The target was the YbaK/aminoacyl-tRNA synthetase-associated domain-containing protein of a Candidatus Woesearchaeota archaeon: MTVHDDIIAVLDREGVDYTLLEHDHVHTSNDAAKVRGTKLEEAAKALVLEAKNDGERFVFMCVVNGHRRVDLKKVKLLIGTKNASLAHPDTVFERTGCKVGTVPPFPALLGLKGYADEAILEQEHVVFSAASHYKSVRMRSEDWLRVSGCTLAAIGKN

The starting design, and first parent sequence, was a 63-residue minibinder: MTEKEKVFIIYLDILSDSKNPDLGVPKDKLEEYAESVLKNVKDEEVKKIIIKKFEKVIKLMEN

Predicted starting complex, target first:
Amino acid sequence: MTVHDDIIAVLDREGVDYTLLEHDHVHTSNDAAKVRGTKLEEAAKALVLEAKNDGERFVFMCVVNGHRRVDLKKVKLLIGTKNASLAHPDTVFERTGCKVGTVPPFPALLGLKGYADEAILEQEHVVFSAASHYKSVRMRSEDWLRVSGCTLAAIGKN
Amino acid sequence: MTEKEKVFIIYLDILSDSKNPDLGVPKDKLEEYAESVLKNVKDEEVKKIIIKKFEKVIKLMEN
């Protein structure tokens, strides 16, 4: 059973409306919007970050819209850490079973603590990778937030 | 192109995406990673692609 199959199973079990998009290869938010034929603003970028706090490694997910950026100052304050960075691709694969560029914004499914930027609800829909360079899901943003396991936080900037 | 080479290229593209600016990766860690990938690259065209993308990320980090 793949992570893609697990996402679809979650969406089906929760009875949410979604569209499965099949497309050419994508791995960045700007590239994805063009290839998917969707708005950049609707993209939900799932970024796996890592931090070290008192010698303990913490790996977590931040989700921001495609037209916004992660604000690491806000993230570090939220987490209570002095340092945070994009996780190494080996860490991403080890922790999520997904390759970089395919990580879906479902932190609960992936066993990660996850935060969604509050601005993500300004979009009626979100589009994101379904654990594949070739498959994406589009769904209502409120439904996505409810089933993804993200906690809303002020983590983004323009 | 090997899997490690593909992964690194995607990682560099994520770091250079204009809507993902500072993601906190220390320059020395990025240089170490790049060195580890580049030492095993057999295909000169793949090597050129990686170097070009790496230099783009470094330039963005310096600005």
């Amino acid at each position: 059973m793949t992570v893609h199959d697990d996402i679809i199973a979650v969406l089906d079990r929760e009875g949410v409306d979604y569209t499965l998009l099949e497309h050419d290869h994508v791995h960045t938010s700007n590239d994805a919007a063009k290839v998917r034929g969707t708005k950049l603003e609707e993209a939900a970028k799932a970024l796996v970050l890592e931090a070290k706090n008192d010698g303990e490694r913490f790996v977590f997910m931040c989700v921001v819209n495609g037209h916004r950026r992660v604000d690491l100052k806000k993230v570090k304050l939220l987490i209570g850490t002095k340092n945070a960075s994009l996780a190494h691709p080996d860490t991403v694969f080890e922790r999520t079973g997904c390759k970089v560029g395919t990580v879906p914004p479902f932190p609960a499914l992936l066993g990660l603590k996850g935060y969604a930027d509050e601005a993500i609800l300004e979009q009626e829909h979100v589009v994101f990778s379904a654990a594949s360079h070739y498959k994406s899901v589009r769904m209502r943003s409120e439904d996505w937030l409810r089933v993804s396991g993200c906690t809303l936080a002020a983590i983004g900037k323009n | 192109m090997t899997e490690k080479e593909k992964v690194f290229i995607i990682y560099l593209d994520i770091l250079s995406d204009s809507k993902n600016p500072d993601l906190g990766v220390p320059k020395d860690k990025l240089e170490e990673y790049a060195e580890s990938v580049l030492k095993n690259v057999k295909d000169e065209e793949v090597k050129k692609i990686i170097i070009k993308k790496f230099e783009k990320v470094i330039k963005l980090m310096e600005n």

The binder's first helix laid Val7, Ile10, Tyr11 and Leu15 against a surface formed by target His27, Leu86, Pro89 and Val100. The following loop ran past target Lys45, His67 and Arg69, and Tyr33 of the second helix rested on target His88 and Pro89. All structures and binding outcomes here were computed, not measured.

Trial 1 combined D17F and K19R. Binder Asp17 had hydrogen-bonded to target Ser29, while Lys19 had contacted target His67 and bonded through the backbone to Lys45. The variant's affinity was estimated to be lower than the parent's. Phe17 lay against target Asn30, His67 and Arg69, but both hydrogen bonds were gone, and Arg19 sat near the like charge of Arg69, a possible source of repulsion.

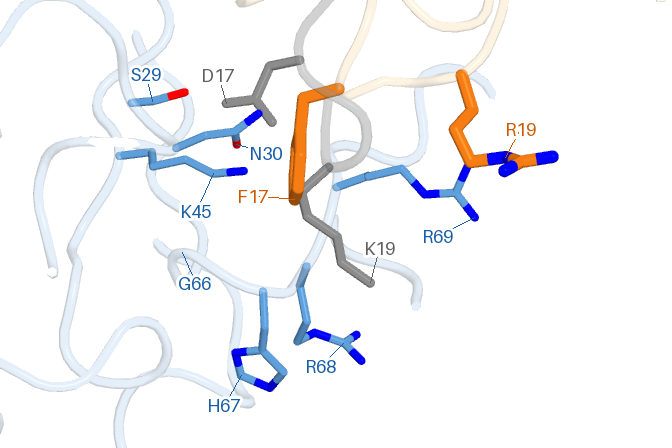
D17F and K19R near target Ser29, Asn30, Lys45, His67 and Arg69, with old side chains gray, new ones orange and target residues blue. These views use one predicted model apiece and draw its polar contacts as dashes; a bond that most other predictions lack is treated as absent in the text.

Trial 2 paired E3K with L23Y. Binder Glu3 had formed a salt bridge with target Lys99, and Leu23 had met target Leu86 through both side chain and backbone. With these mutations, the complex was predicted to be far less stable. Tyr23 kept the Leu86 contacts and added target Leu47, whereas Lys3 found no lasting partner, so the charge reversal was a plausible cause.

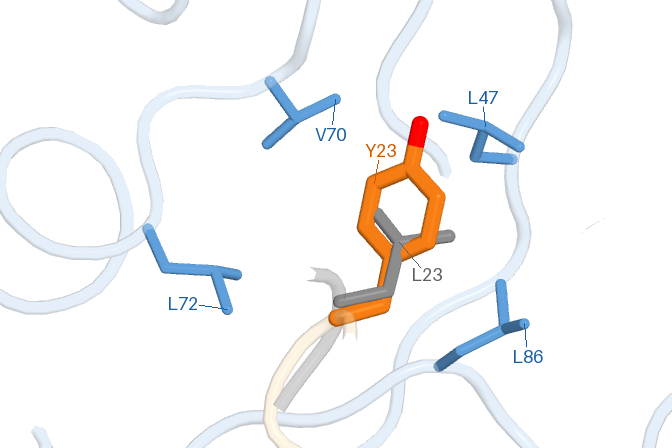
L23Y with target Leu47, Val70, Leu72 and Leu86.

Trial 3 introduced V7W and V25Y. Binder Val7 had rested on target Pro89, and Val25 had grazed Ser85 and Leu86. Affinity was expected to fall sharply. No reliable binding arrangement emerged; perhaps one or both aromatic rings were too bulky.

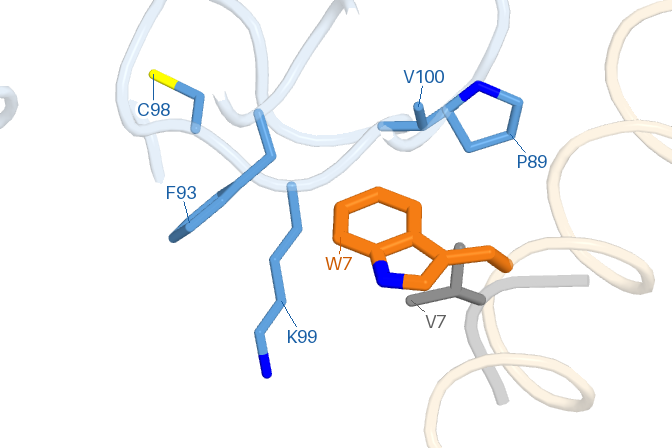
V7W with target Pro89, Phe93, Lys99 and Val100.

Trial 4 made L23E and V25I, replacing two binder residues that lay beside target Leu86. Estimated affinity was far below the parent's. Glu23 moved against target Leu72, binder Gly24 took over the backbone bond to Leu86, and the loop lost its hydrogen bonds to target Lys45. A carboxylate probably suited this leucine-rich surface poorly.

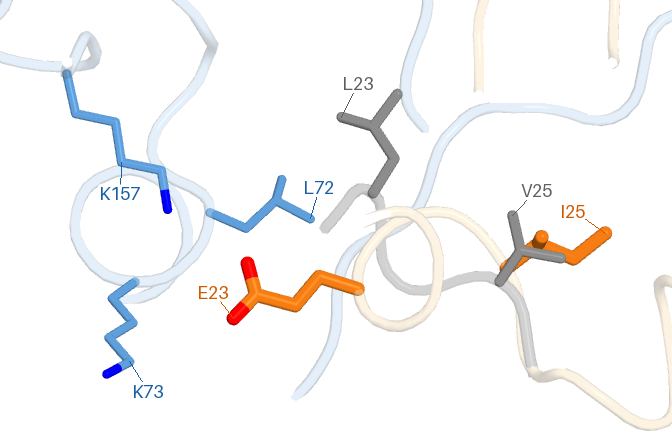
L23E and V25I near target Leu72, Lys73 and Lys157, with the parent superimposed on the variant.

Trial 5 combined E3N and D17K, removing the binder acids that had engaged target Lys99 and Ser29. The complex was predicted to be much less stable, and no placement could be trusted. Losing two negative charges and adding a positive one may have been costly beside the target's basic residues.

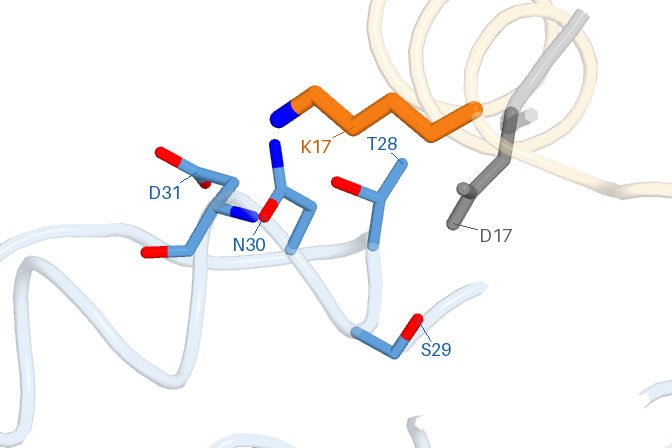
D17K near target Thr28, Ser29, Asn30 and Asp31, superimposed on the parent complex.

Trial 6 paired D17M with Y33R. Binder Asp17 had bonded to target Ser29, and Tyr33 had covered His88 and Pro89. Predicted affinity dropped steeply, and the binder's position was uncertain. Methionine presumably could not replace the hydrogen bond, nor arginine the ring's packing.

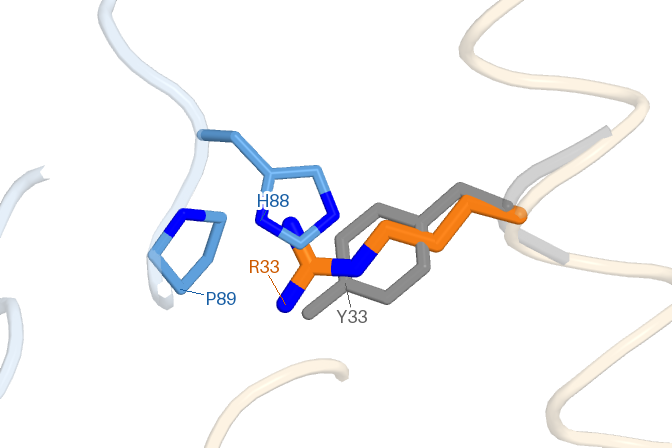
Y33R near target His88 and Pro89, superimposed on the parent complex.

Trial 7 made S18T and D22E, at binder positions that had only brushed target Arg69 and Leu72, respectively. Affinity was estimated to be lower than the parent's. Thr18 still brushed Arg69 and Glu22 had no steady partner, so the contacts offered little explanation.

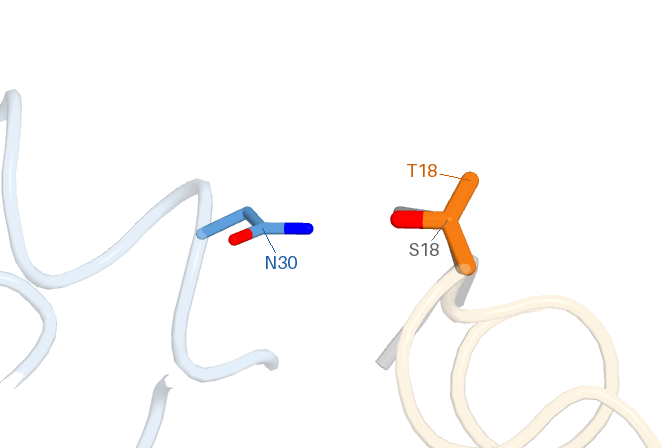
S18T with target Asn30.

Trial 8 introduced P21I and L23Y. Binder Pro21 had leaned on target Arg69, and Leu23 on Leu86. The modelled complex was less stable. Ile21 reached target Val70 and Leu72, and binder Asp22 formed salt bridges with Arg69 and Lys157, but Tyr23 lost hold of Leu86. That loss, or the removal of proline's rigidity, may have outweighed the gains.

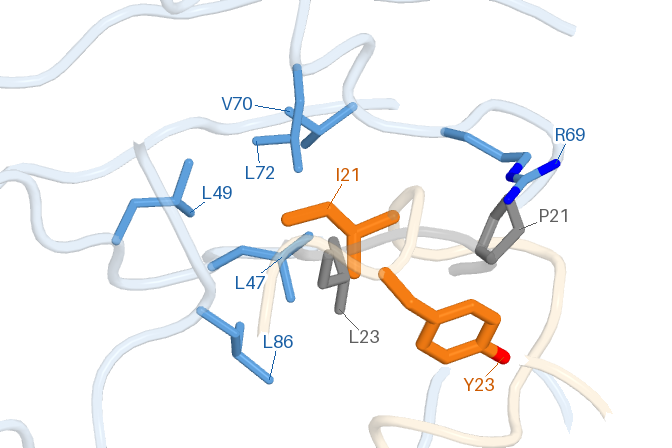
P21I and L23Y with target Arg69, Val70, Leu72 and Leu86.

Trial 9 combined D22S and V25A. Binder Asp22 had skimmed target Leu72, and Val25 had skimmed Ser85 and Leu86. Affinity was expected to fall greatly. Neither new residue made firm contact, and the loop lost its interactions with target Lys45 and Arg69, suggesting that the old residues had helped to shape it.

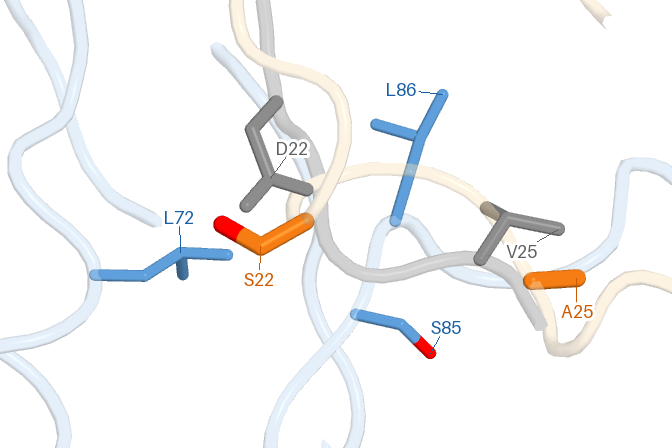
D22S and V25A with target Leu72, Ser85 and Leu86.

Trial 10 paired D13A with K19H. Binder Asp13 had hydrogen-bonded to target His27, and Lys19 had engaged Lys45 and His67. Estimated affinity stayed close to the parent's, and the parent was retained. Ala13 gave up the His27 bond, while His19 preserved the lysine's contacts and added a bond to the His67 backbone, perhaps in compensation.

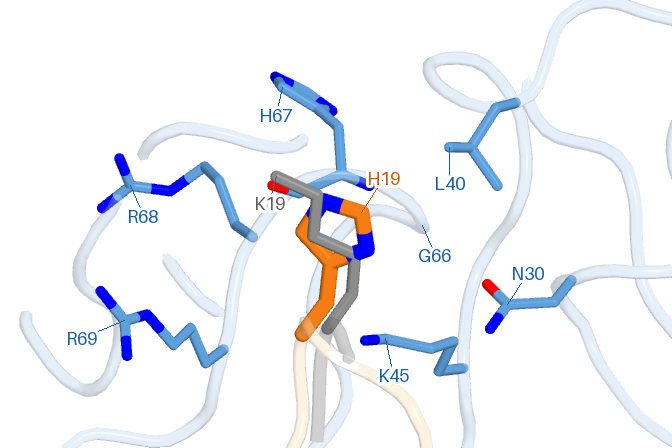
K19H with target Lys45, Gly66, His67 and Arg69.

Trial 11 made K19F and N20G. Both old binder residues had hydrogen-bonded to target Lys45, with Lys19 also touching His67. The complex was predicted to be more stable, and this variant became the parent sequence. The binder shifted, placing Phe19 against target Leu49, Val70, Leu72 and Leu86 and bringing binder Ile14 onto Leu86. Burying a ring in this hydrophobic patch was a likely benefit, and the flexible Gly20 may have allowed the ring to get there, although neither mutation was tested alone.

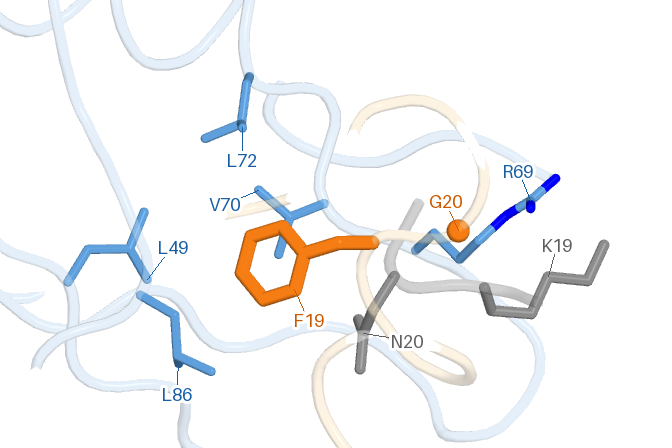
K19F and N20G near target Leu49, Val70, Leu72 and Leu86, with the parent superimposed on the variant.

Trial 12 introduced K6E and V7S. Binder Lys6 had lacked a steady partner, and Val7 now touched target Pro89 and Val100. Predicted affinity rose, and both mutations joined the parent sequence. Glu6 hydrogen-bonded to target His25 and His27, while Ser7 kept the Pro89 contact. A carboxylate is a good acceptor for histidine, but the smaller serine may also have eased the helix's fit.

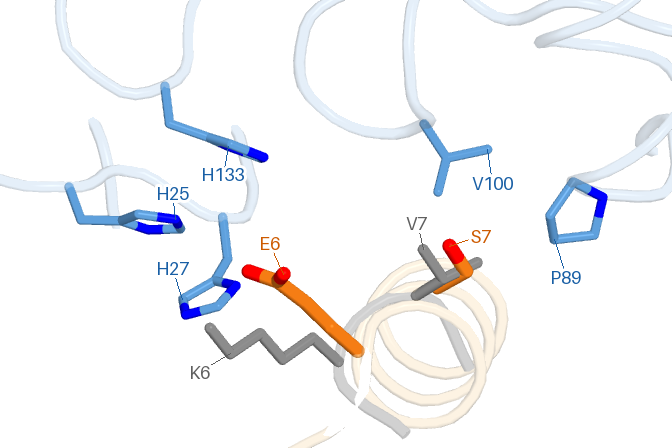
K6E and V7S with target His25, His27, Pro89 and Val100.

Trial 13 combined S16A and S18A. Binder Ser16 had grazed target Arg69, and Ser18 now bonded to Lys45 and, backbone to backbone, to Val70. Affinity was estimated to be about equal to the parent's, and neither mutation was kept. Ala16 had no steady contact, while Ala18 retained the Val70 bond and touched target Leu47, so the hydroxyls seemed dispensable. Binder Glu6 lost its histidine contacts, though Asp13 regained His27.

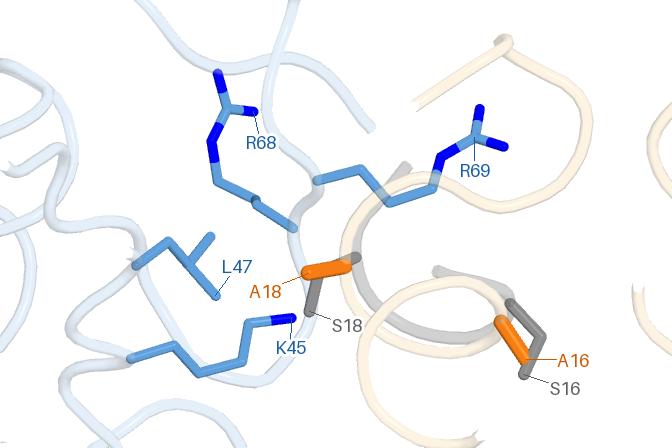
S16A and S18A with target Lys45, Leu47, Arg68 and Arg69.

Trial 14 paired S18A, at the binder serine bonded to target Lys45 and Val70, with N63Q, at a terminus with no steady target contact. The complex was predicted to be as stable as before, and the parent stood. Gln63 remained unengaged, and Ala18 again held Val70 and touched Leu47. Binder Asp17 formed a salt bridge with Lys45, possibly replacing the serine's bond.

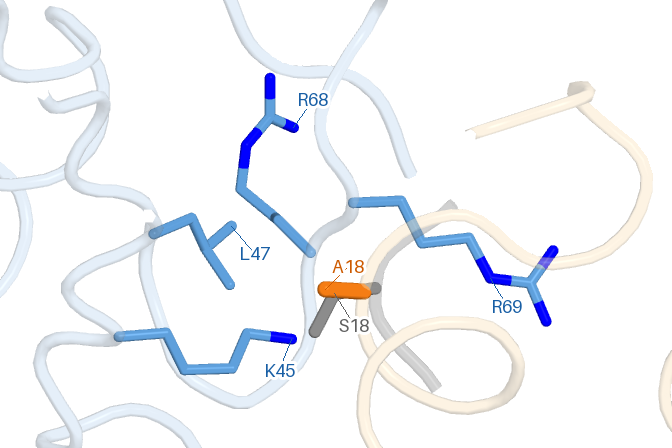
S18A with target Lys45, Leu47, Arg68 and Arg69.

Trial 15 made F19H and L23F. Binder Phe19 had covered target Val70, Leu72 and Leu86, whereas Leu23 now only brushed Leu72 and Ser85. Affinity was expected to fall markedly. His19 turned toward target Lys45 and His67, as in trial 10, and Phe23 merely grazed Leu72. Vacating the hydrophobic patch was the likely cost.

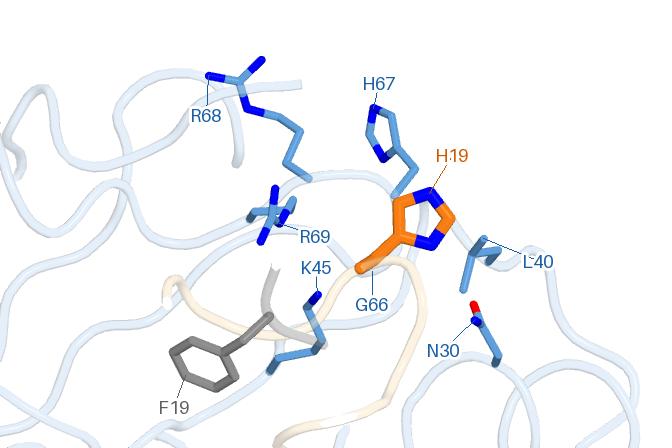
F19H near target Lys45, His67 and Arg69, with the parent superimposed on the variant.

Trial 16 introduced D17N and G24E. Binder Asp17 now hydrogen-bonded to target Asn30, and Gly24 lightly touched Leu72, Ala84 and Ser85. Estimated affinity was near the parent's, and the mutations were not carried forward. Asn17 kept the bond, suggesting that a short polar group sufficed there. Glu24 formed a salt bridge with target Lys76, without evident net benefit.

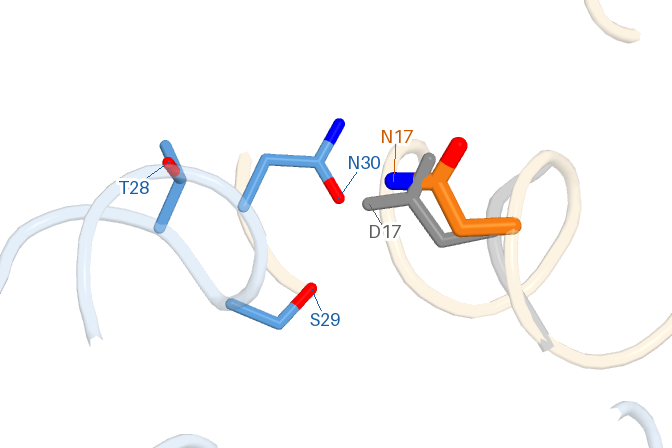
D17N with target Thr28, Ser29 and Asn30.

Trial 17 combined F19Q and V25M. Binder Phe19 had occupied the hydrophobic patch, and Val25 had skimmed target Ser85. The computed complex was less stable. The binder shifted, Met25 only brushed target His88, and Gln19 lay against Leu47 and Arg69, bonding to the backbone of Arg68 and Val70. These polar bonds apparently did not repay the lost ring packing.

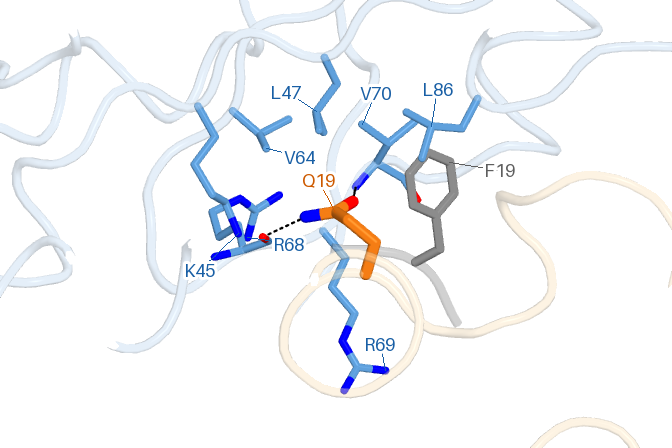
F19Q with target Leu47, Arg68, Arg69 and Val70.

Trial 18 paired S18M with F19W. Binder Ser18 had bonded to target Lys45 and Val70, and Phe19 had rested on Val70, Leu72 and Leu86. Predicted affinity fell. Met18 spread over target Lys45, Leu47, Arg69 and Val70 but lost the serine's hydrogen bonds, while Trp19 packed only against Arg69. The larger ring may not have fitted, or the methionine may have displaced it.

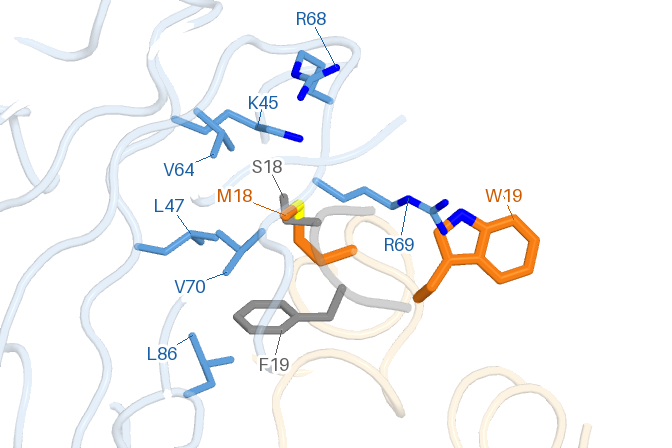
S18M and F19W with target Lys45, Leu47, Arg69 and Val70.

The best design came from trial 12 and carried K6E, V7S, K19F and N20G. Its interface was modelled with confidence, and it was predicted to bind better than the starting design: MTEKEESFIIYLDILSDSFGPDLGVPKDKLEEYAESVLKNVKDEEVKKIIIKKFEKVIKLMEN

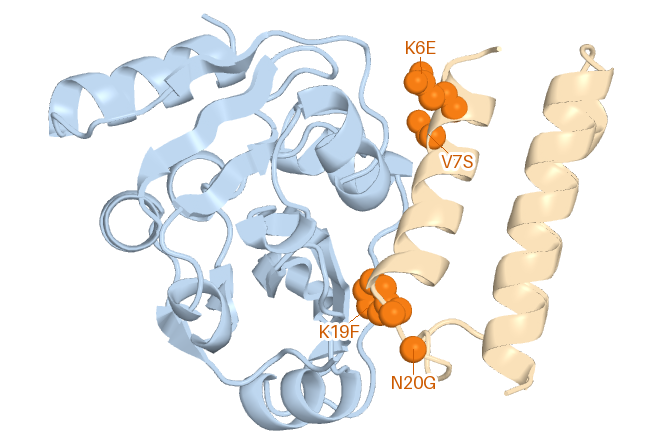
The final complex, with the target pale blue, the binder pale orange and side chains that differ from the start shown as orange spheres.

Taken together, the predictions favored a binder that covered the target's hydrophobic surface, with Phe19 on target Val70, Leu72 and Leu86 and a glycine beside it at position 20. Binder Tyr11, Ile14 and Leu15 also packed around target Leu86, Ile10 met His27 and Val100, and Tyr33 covered His88 and Pro89. Small side chains suited binder position 7, beside target Pro89, and position 18, which bonded to the Val70 backbone. Position 17 suited a short polar residue facing target Asn30. Acids were favored at binder positions 3 and 22, opposite target Lys99 and Lys76, and at position 6 near His25 and His27, although those histidine bonds varied among similarly rated designs.

Because mutations came in pairs, individual effects remained inferences. The predictions nevertheless argued against removing the acid at binder position 3, placing long or bulky residues at 7, 17 or 18, exchanging Phe19 for a polar or larger residue, and replacing Pro21, Leu23, Val25 or Tyr33.